# Fitting a nanobody to a putative Se/S carrier protein

An arginine sits on a loop at the edge of this site, a positive charge beside a largely hydrophobic surface of helix and strand. The target is a putative Se/S carrier protein-like domain-containing protein from Oscillospiraceae, possibly just one domain of it, and the binder is a nanobody. Every structure and outcome here is a computer prediction, untested by experiment.

Target sequence: MGKSYLIIAKNTGQMMLVDKIMRDNGIKTEIVPAPPRPGMACTKAVKISDSGLSLGKQLLSEKKVEVNSIVADEALVLGAFINSKLN

Starting nanobody: DVQLQESGGGSVQAGGSLTLSCTASGLNVDNLFMGWYRQAPGKERELIATITPFGEAYYKDSVQGRFIITRDNTGDNTKSTVTLQMNRLKPEDTAVYYCNTYDVDTRKETWGQGTRVTVSS

Co-folded model of the target and the binder:
Amino acid sequence: MGKSYLIIAKNTGQMMLVDKIMRDNGIKTEIVPAPPRPGMACTKAVKISDSGLSLGKQLLSEKKVEVNSIVADEALVLGAFINSKLN
Amino acid sequence: DVQLQESGGGSVQAGGSLTLSCTASGLNVDNLFMGWYRQAPGKERELIATITPFGEAYYKDSVQGRFIITRDNTGDNTKSTVTLQMNRLKPEDTAVYYCNTYDVDTRKETWGQGTRVTVSS
């Protein structure tokens, strides 16, 4: 029972760099559709498990890769649910 | 732990505008749903607007088109500020407005102390 996190890159080149950094350091990744956001060019996100999150964040910091955000995967489901109940 | 600082509010005549602000401070504010509830005298507290960790805004029908929620996070992921622009205010909008956060990672909810908004006829 593990949580997953979406690493939202600023563009496709950064997304590919993030993916490579994670995989090169033993963190399993999955490339998934990114949530739509204004002004973002990248339509894909790098998904990693909770077990890789601490190391993943450390690696990005050390390599000075500033991604847009790292968000729990559950936010996608909860957002849609809230919208359906609010209106 | 998330800490909230609310500002804004006050009194305005019907048709006027007000802006509420709420700043959340914490370790990972990118994982917060942030939003506003309001409670009018004698009524239950109701969710009126929320903005997701991805920046998507959702509104209750009674405020849709009049209220605008926006969000700005610092690059170091420690502060998130939401702003509620309230336009074409009606006496029915008179209430105490509460900033609310829900952290999807920790599943913890945090409430502001409330900001009074009075709209007179």
């Amino acid at each position: 029972m593990g949580k997953s996190y979406l690493i939202i890159a600023k563009n496709t080149g950064q997304m590919m760099l993030v993916d490579k950094i994670m995989r090169d350091n033993g963190i399993k990744t999955e490339i998934v559709p990114a949530p739509p956001r204004p002004g973002m060019a990248c339509t894909k996100a790098v998904k990693i498990s909770d077990s890789g999150l601490s190391l993943g964040k450390q690696l990005l910091s050390e390599k000075k890769v500033e991604v847009n955000s790292i968000v729990a995967d559950e936010a996608l489901v909860l957002g849609a649910f809230i919208n359906s109940k609010l209106n | 732990d998330v800490q909230l600082q609310e500002s804004g509010g006050g009194s305005v005549q019907a048709g006027g505008s007000l802006t509420l602000s709420c700043t959340a401070s914490g370790l990972n504010v990118d994982n917060l749903f942030m939003g506003w509830y309001r409670q009018a005298p004698g009524k239950e507290r109701e969710l009126i607007a929320t903005i997701t960790p991805f920046g998507e805004a959702y509104y209750k029908d009674s405020v849709q088109g009049r209220f605008i929620i926006t969000r700005d996070n610092t690059g170091d992921n420690t502060k998130s500020t939401v702003t509620l622009q309230m336009n074409r205010l009606k006496p029915e909008d008179t209430a105490v407005y509460y900033c609310n956060t829900y952290d999807v990672d920790t599943r913890k909810e945090t409430w502001g102390q409330g900001t009074r908004v009075t709209v007179s006829s």

Residues are numbered sequentially along each chain, without an antibody numbering scheme. Each mutant is made from the running best and compared with it. All mutations are in the binder, whose binding loops are CDR1, CDR2 and CDR3.

## 1. Asn28 to Asp and Arg107 to Lys

Do these mutations compromise binding relative to the starting design?

Prediction: No, they are an improvement. In CDR1, Asn28 only grazes target Lys57 and Ile70, whereas Asp forms a salt bridge with Lys57. In CDR3, Lys107 keeps the arginine's salt bridge to target Glu74, though it lies near the like charge of target Lys3. Binder Asp30 and Asn31 also gain contacts with the target's strand. The new charge pair may help, but neither mutation is tested alone. Both carry forward.

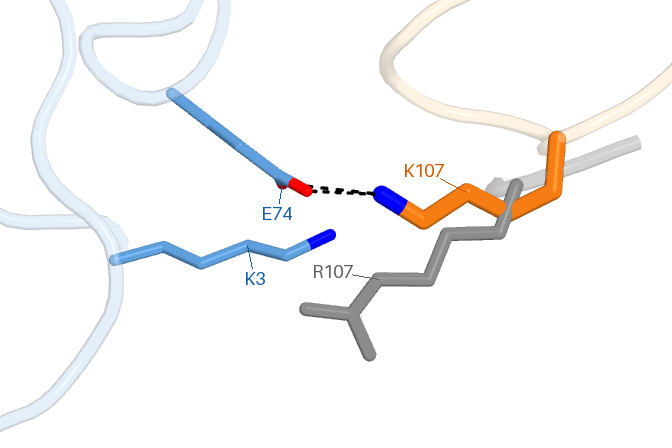
Arg107 to Lys near target Lys3 and Glu74, with the old side chain in gray, the new one in orange and target residues in blue. Each close-up shows one of several predicted models, with close polar atoms joined by dashes; the description keeps to bonds found in a majority of the models.

## 2. Asn31 to Tyr and Tyr58 to Phe

If we make these mutations, do we lose affinity?

Prediction: Yes, affinity falls sharply, and the mutant finds no reliable position on the target. In the running best, Asn31 of CDR1 hydrogen-bonds to the backbone of target Ile70 and Ala72, while Tyr58 of CDR2 rests against target Gly79 and Asn83. A bulky ring may be unable to replace that compact amide, although this pair cannot assign the blame.

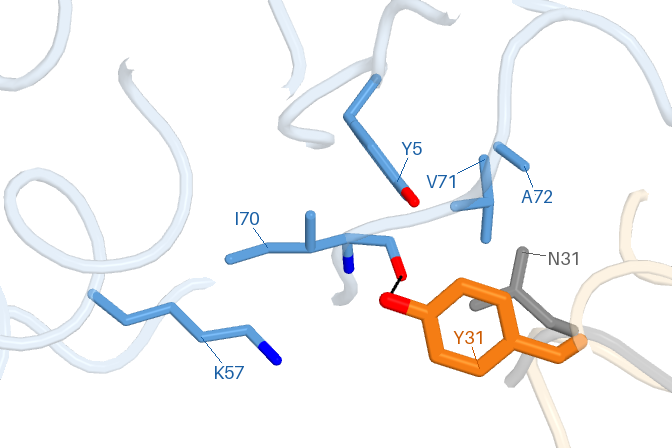
Asn31 to Tyr beside target Ile70, Val71 and Ala72.

## 3. Tyr58 to Glu

Would this mutant be a stronger or a weaker candidate for binding?

Prediction: Weaker, it seems. Glu still touches target Asn83 but gives up Gly79, and binder Asp30, Asn31 and Tyr59 each lose a contact. A flexible, charged side chain probably covers this stretch of helix less well than a flat ring does.

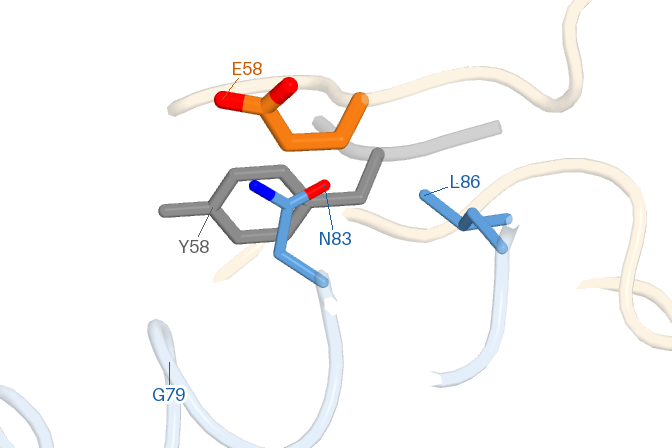
Tyr58 to Glu near target Gly79, Asn83 and Leu86.

## 4. Thr50 to Phe

Does this mutation improve binding to the target?

Prediction: Yes, greatly. Thr50 of CDR2 hardly reaches target Ile82 and Leu86, while Phe settles against both and against Asn83. The ring appears to fill a gap over the helix's hydrophobic face. Binder Phe54 also gains a backbone hydrogen bond to target Arg37, and framework Lys60 meets target Leu86. Phe50 joins the running best.

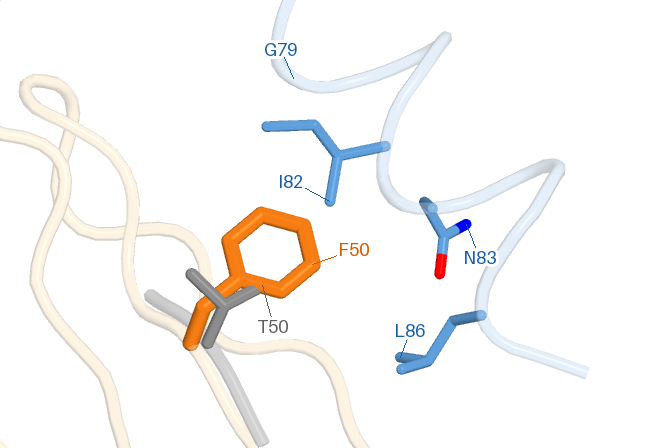
Thr50 to Phe beside target Ile82, Asn83 and Leu86.

## 5. Phe50 to Trp

Does this mutation compromise binding relative to the running best?

Prediction: Yes, severely. Where Phe fits against target Ile82, Asn83 and Leu86, Trp leaves the complex without a dependable arrangement. The likely lesson is one of size: Thr is too small for the space, and Trp's double ring too large.

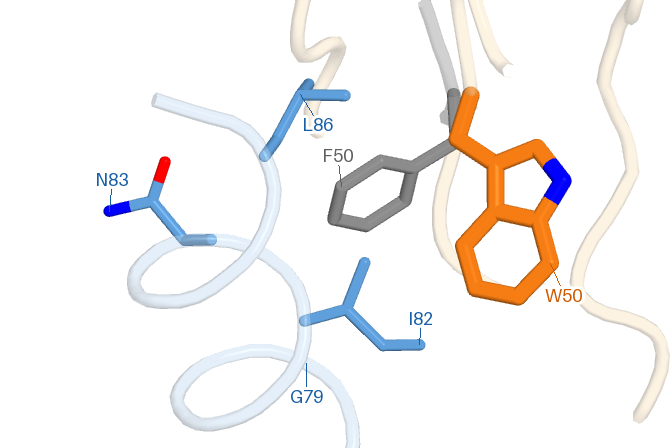
Phe50 to Trp near target Ile82, Asn83 and Leu86.

## 6. Asp30 to Pro

If we make this mutation, do we lose affinity?

Prediction: Yes, a great deal. Asp30 lies against target Ser69 and hydrogen-bonds to the backbone of Ile70. Pro makes no lasting contact, and the neighboring binder Asn31 loses its own bond to Ile70. Proline restricts the backbone and has no amide hydrogen, so it may distort the way CDR1 meets the strand.

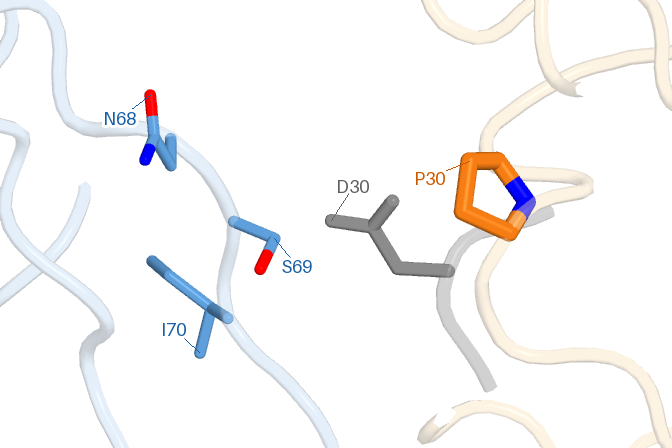
Asp30 to Pro beside target Asn68, Ser69 and Ile70.

## 7. Asn31 to Gln and Tyr58 to Leu

Would this mutant be a stronger or a weaker candidate?

Prediction: Far weaker, it seems, with no trustworthy binding pose. Gln retains the amide that Asn31 offers to the backbone of target Ile70 and Ala72, but an extra carbon may put it out of register. Leu removes the aromatic ring beside target Asn83. Either change could be responsible.

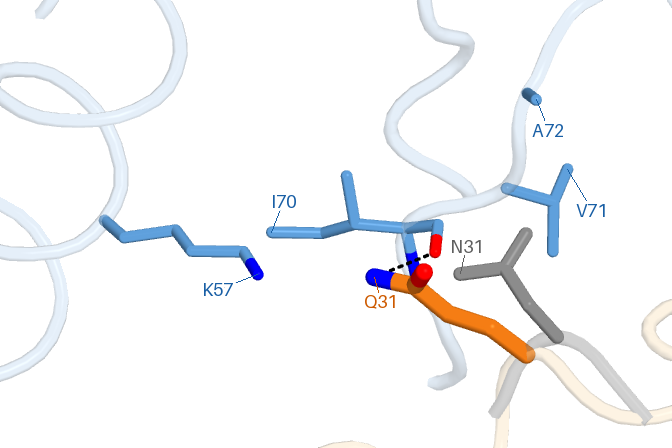
Asn31 to Gln near target Ile70, Val71 and Ala72.

## 8. Asp30 to Asn and Asn31 to Asp

Does this exchange improve binding?

Prediction: No, it makes binding much worse, and no convincing complex forms. Both original residues hydrogen-bond to the target strand's backbone. The swap preserves net charge and roughly preserves shape, so the placement of donors and acceptors probably matters. Asp at 31, for instance, cannot donate a side-chain hydrogen bond as Asn can.

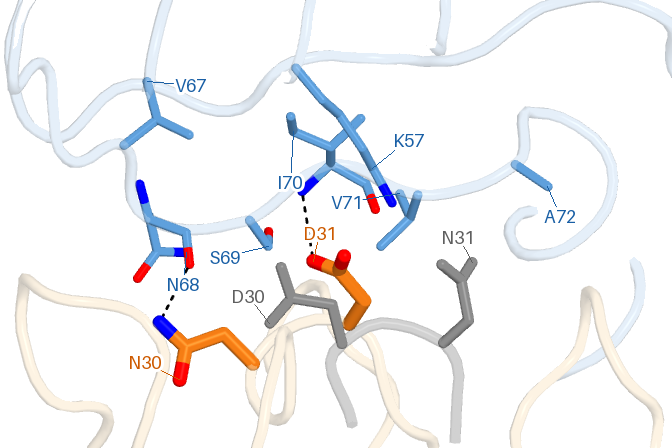
Asp30 to Asn and Asn31 to Asp along target Ser69, Ile70, Val71 and Ala72.

## 9. Gly55 to Tyr

Does this mutation compromise binding relative to the running best?

Prediction: No, it is an improvement. Gly55 of CDR2 only brushes target Arg37, whereas Tyr lies against both Arg37 and Pro38. Aromatic rings pair well with arginine and proline, which may outweigh the loss of binder Phe54's backbone bond to Arg37. Tyr55 carries forward.

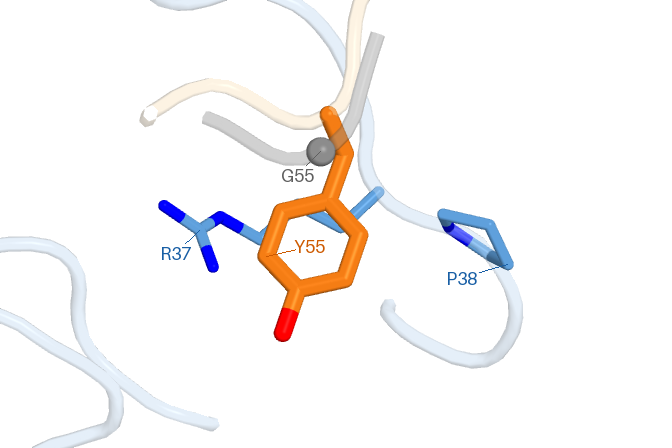
Gly55 to Tyr beside target Arg37 and Pro38.

## 10. Asp28 to Asn and Phe50 to Thr

If we restore these starting residues, do we lose affinity?

Prediction: Yes, affinity drops steeply. Asn28 gives up the salt bridge to target Lys57, and Thr50 skims target Ile82 where Phe also covered Asn83 and Leu86. Binder Asp30 and Lys60 lose contacts too. The drop agrees with the value of Phe50 in mutant 4, while Asp28's share remains unknown.

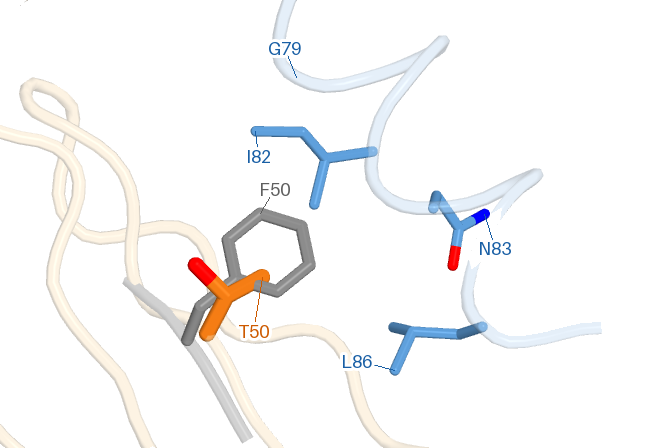
Phe50 to Thr near target Ile82, Asn83 and Leu86.

## 11. Phe54 to Asp and Tyr58 to Phe

Would this mutant be a stronger or a weaker candidate?

Prediction: Much weaker, it seems. Phe54 of CDR2 nestles among target Leu6, Pro35, Val71, Ala75 and Leu76. Asp keeps only Pro35 and Leu76 of these, and adds a salt bridge to target Arg37. Binder Pro53 loses target Val71, while Phe58 maintains the contact with Asn83. The charge pair probably cannot repay the cost of emptying a hydrophobic pocket.

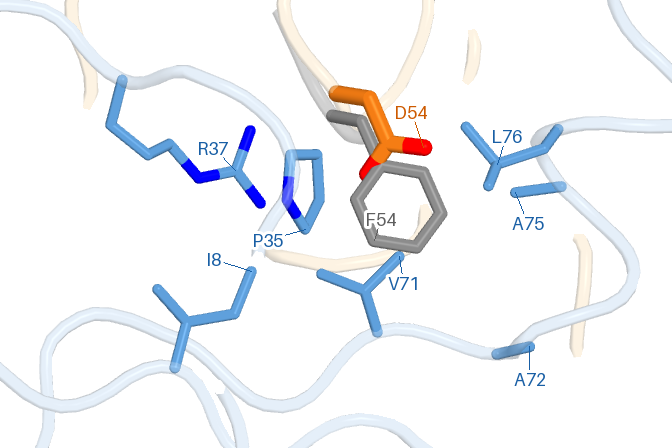
Phe54 to Asp among target Pro35, Arg37, Val71, Ala75 and Leu76.

## 12. Phe54 to Tyr and Tyr59 to Asn

Do these mutations improve binding?

Prediction: No, they make it worse. Tyr54 keeps the pocket contacts and adds a hydrogen bond to the backbone of target Ala72. Position 59, also in CDR2, stays at the fringe of target Leu86 and Asn87 with either residue. Elsewhere, binder Phe50 loses target Leu86, and binder Val104 loses target Ala75. The contacts do not reveal which mutation is at fault.

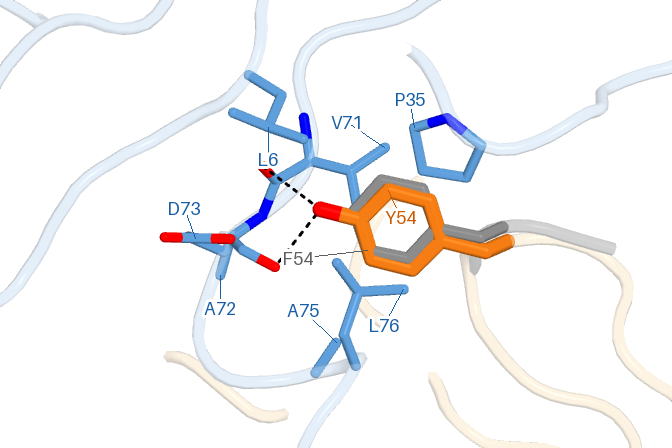
Phe54 to Tyr among target Leu6, Pro35, Val71, Ala72 and Leu76.

## 13. Asn31 to Val and Pro53 to Met

Do these mutations compromise binding relative to the running best?

Prediction: Yes, badly, leaving no credible docked structure. Val's side chain cannot make Asn31's hydrogen bonds to the target strand. Pro53 of CDR2 sits against target Val71 and Ala75, with a backbone bond to Arg37, and Met may crowd that spot or loosen the loop. Their effects cannot be separated.

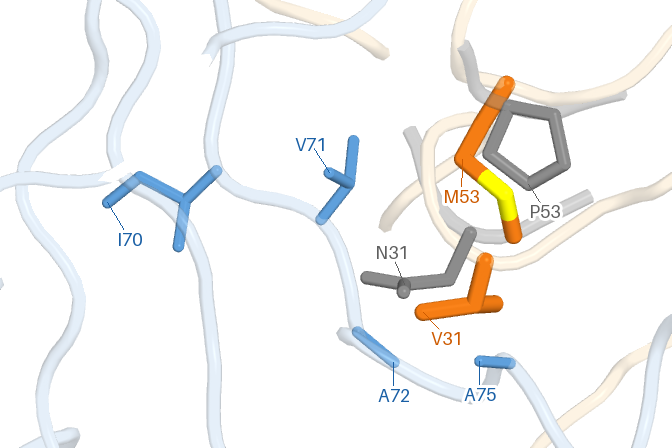
Asn31 to Val and Pro53 to Met near target Ile70, Val71, Ala72 and Ala75.

## 14. Tyr58 to Phe

If we make this mutation alone, do we lose affinity?

Prediction: No, affinity is about the same. Phe touches target Asn83 as Tyr does, though binder Pro53 loses its backbone bond to target Arg37. The hydroxyl seems dispensable, which points toward Tyr31 and Asp54 as the main problems in mutants 2 and 11. The running best keeps Tyr58.

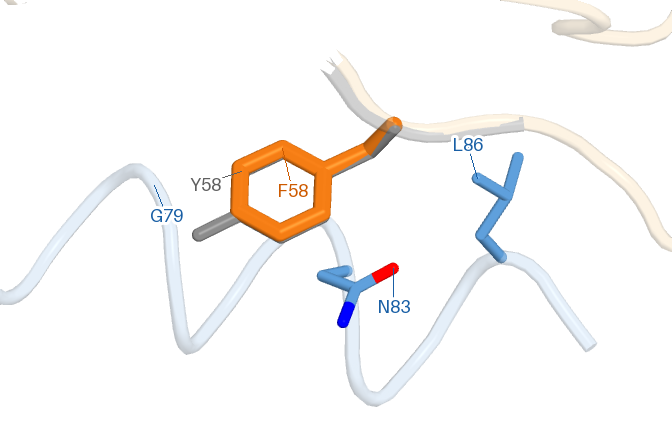
Tyr58 to Phe near target Gly79, Asn83 and Leu86.

## 15. Tyr102 to Met and Asp105 to Leu

Would this CDR3 mutant be a stronger or a weaker candidate?

Prediction: Stronger, it seems. Met102 takes over Tyr's contact with target Leu78. Leu105 trades Asp's salt bridge to target Lys3 and hydrogen bond to Tyr5 for contact with Ala72. Binder Lys107 now reaches Leu78 too, while binder Asp30 and Pro53 each lose a hydrogen bond. A better nonpolar fit may outweigh these polar losses, but neither mutation can be credited alone. Both carry forward.

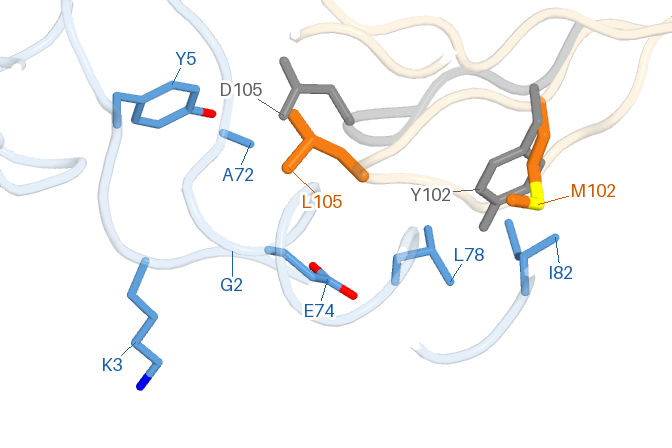
Tyr102 to Met and Asp105 to Leu near target Lys3, Tyr5, Ala72 and Leu78.

## 16. Phe33 to Lys and Tyr55 to Gly

Do these mutations improve binding?

Prediction: No, they make it far worse, and the binder has no settled placement. Phe33 of CDR1 covers target Ala75, Leu78, Gly79 and Ile82, a poor place to bury a charge. Gly55 removes the ring beside target Arg37. Earlier designs dock with Gly55, so Lys33 is the likelier cause of the collapse.

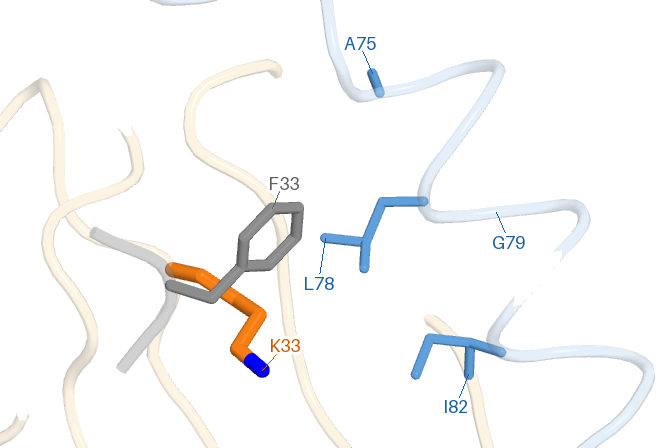
Phe33 to Lys over target Ala75, Leu78, Gly79 and Ile82.

## Which design comes out best?

Mutant 15 does, with a confidently modelled interface and far better predicted binding than the start. It carries Asp28, Phe50, Tyr55, Met102, Leu105 and Lys107.

Final nanobody: DVQLQESGGGSVQAGGSLTLSCTASGLDVDNLFMGWYRQAPGKERELIAFITPFYEAYYKDSVQGRFIITRDNTGDNTKSTVTLQMNRLKPEDTAVYYCNTMDVLTKKETWGQGTRVTVSS

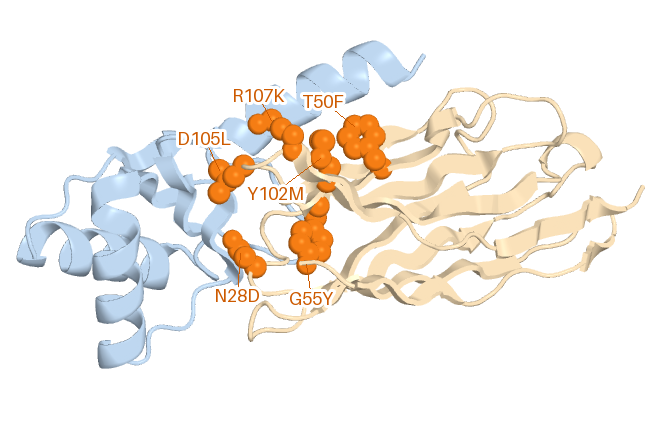
The final complex, with the target in pale blue, the binder in pale orange and side chains that differ from the start as orange spheres.

## What does this target want from a binder?

The predictions favor well-sized aromatic rings at the core. Binder Phe33 and Phe50 cover the target helix from Ala75 to Leu86, and Phe54 fills the pocket around target Leu6, Val71 and Leu76. At the edges, they favor Tyr55 against target Arg37 and either Tyr or Phe at binder position 58, beside target Asn83.

Along the target strand, they favor keeping binder Asp30 and Asn31, the latter bonded to the backbone of Ile70 and Ala72. Every mutant that replaces Asn31 loses its pose, though each has a second mutation. In CDR3, the favored combination is nonpolar Met102 and Leu105 near target Leu78 and Ala72, with a positive side chain at 107 facing target Glu74.

The predictions argue against Thr or Trp at binder position 50, Pro at 30 and Glu at 58, and, less directly, against charges at 33 or 54. An added salt bridge or hydrogen bond is no guarantee of a gain here if hydrophobic contacts are lost along the way.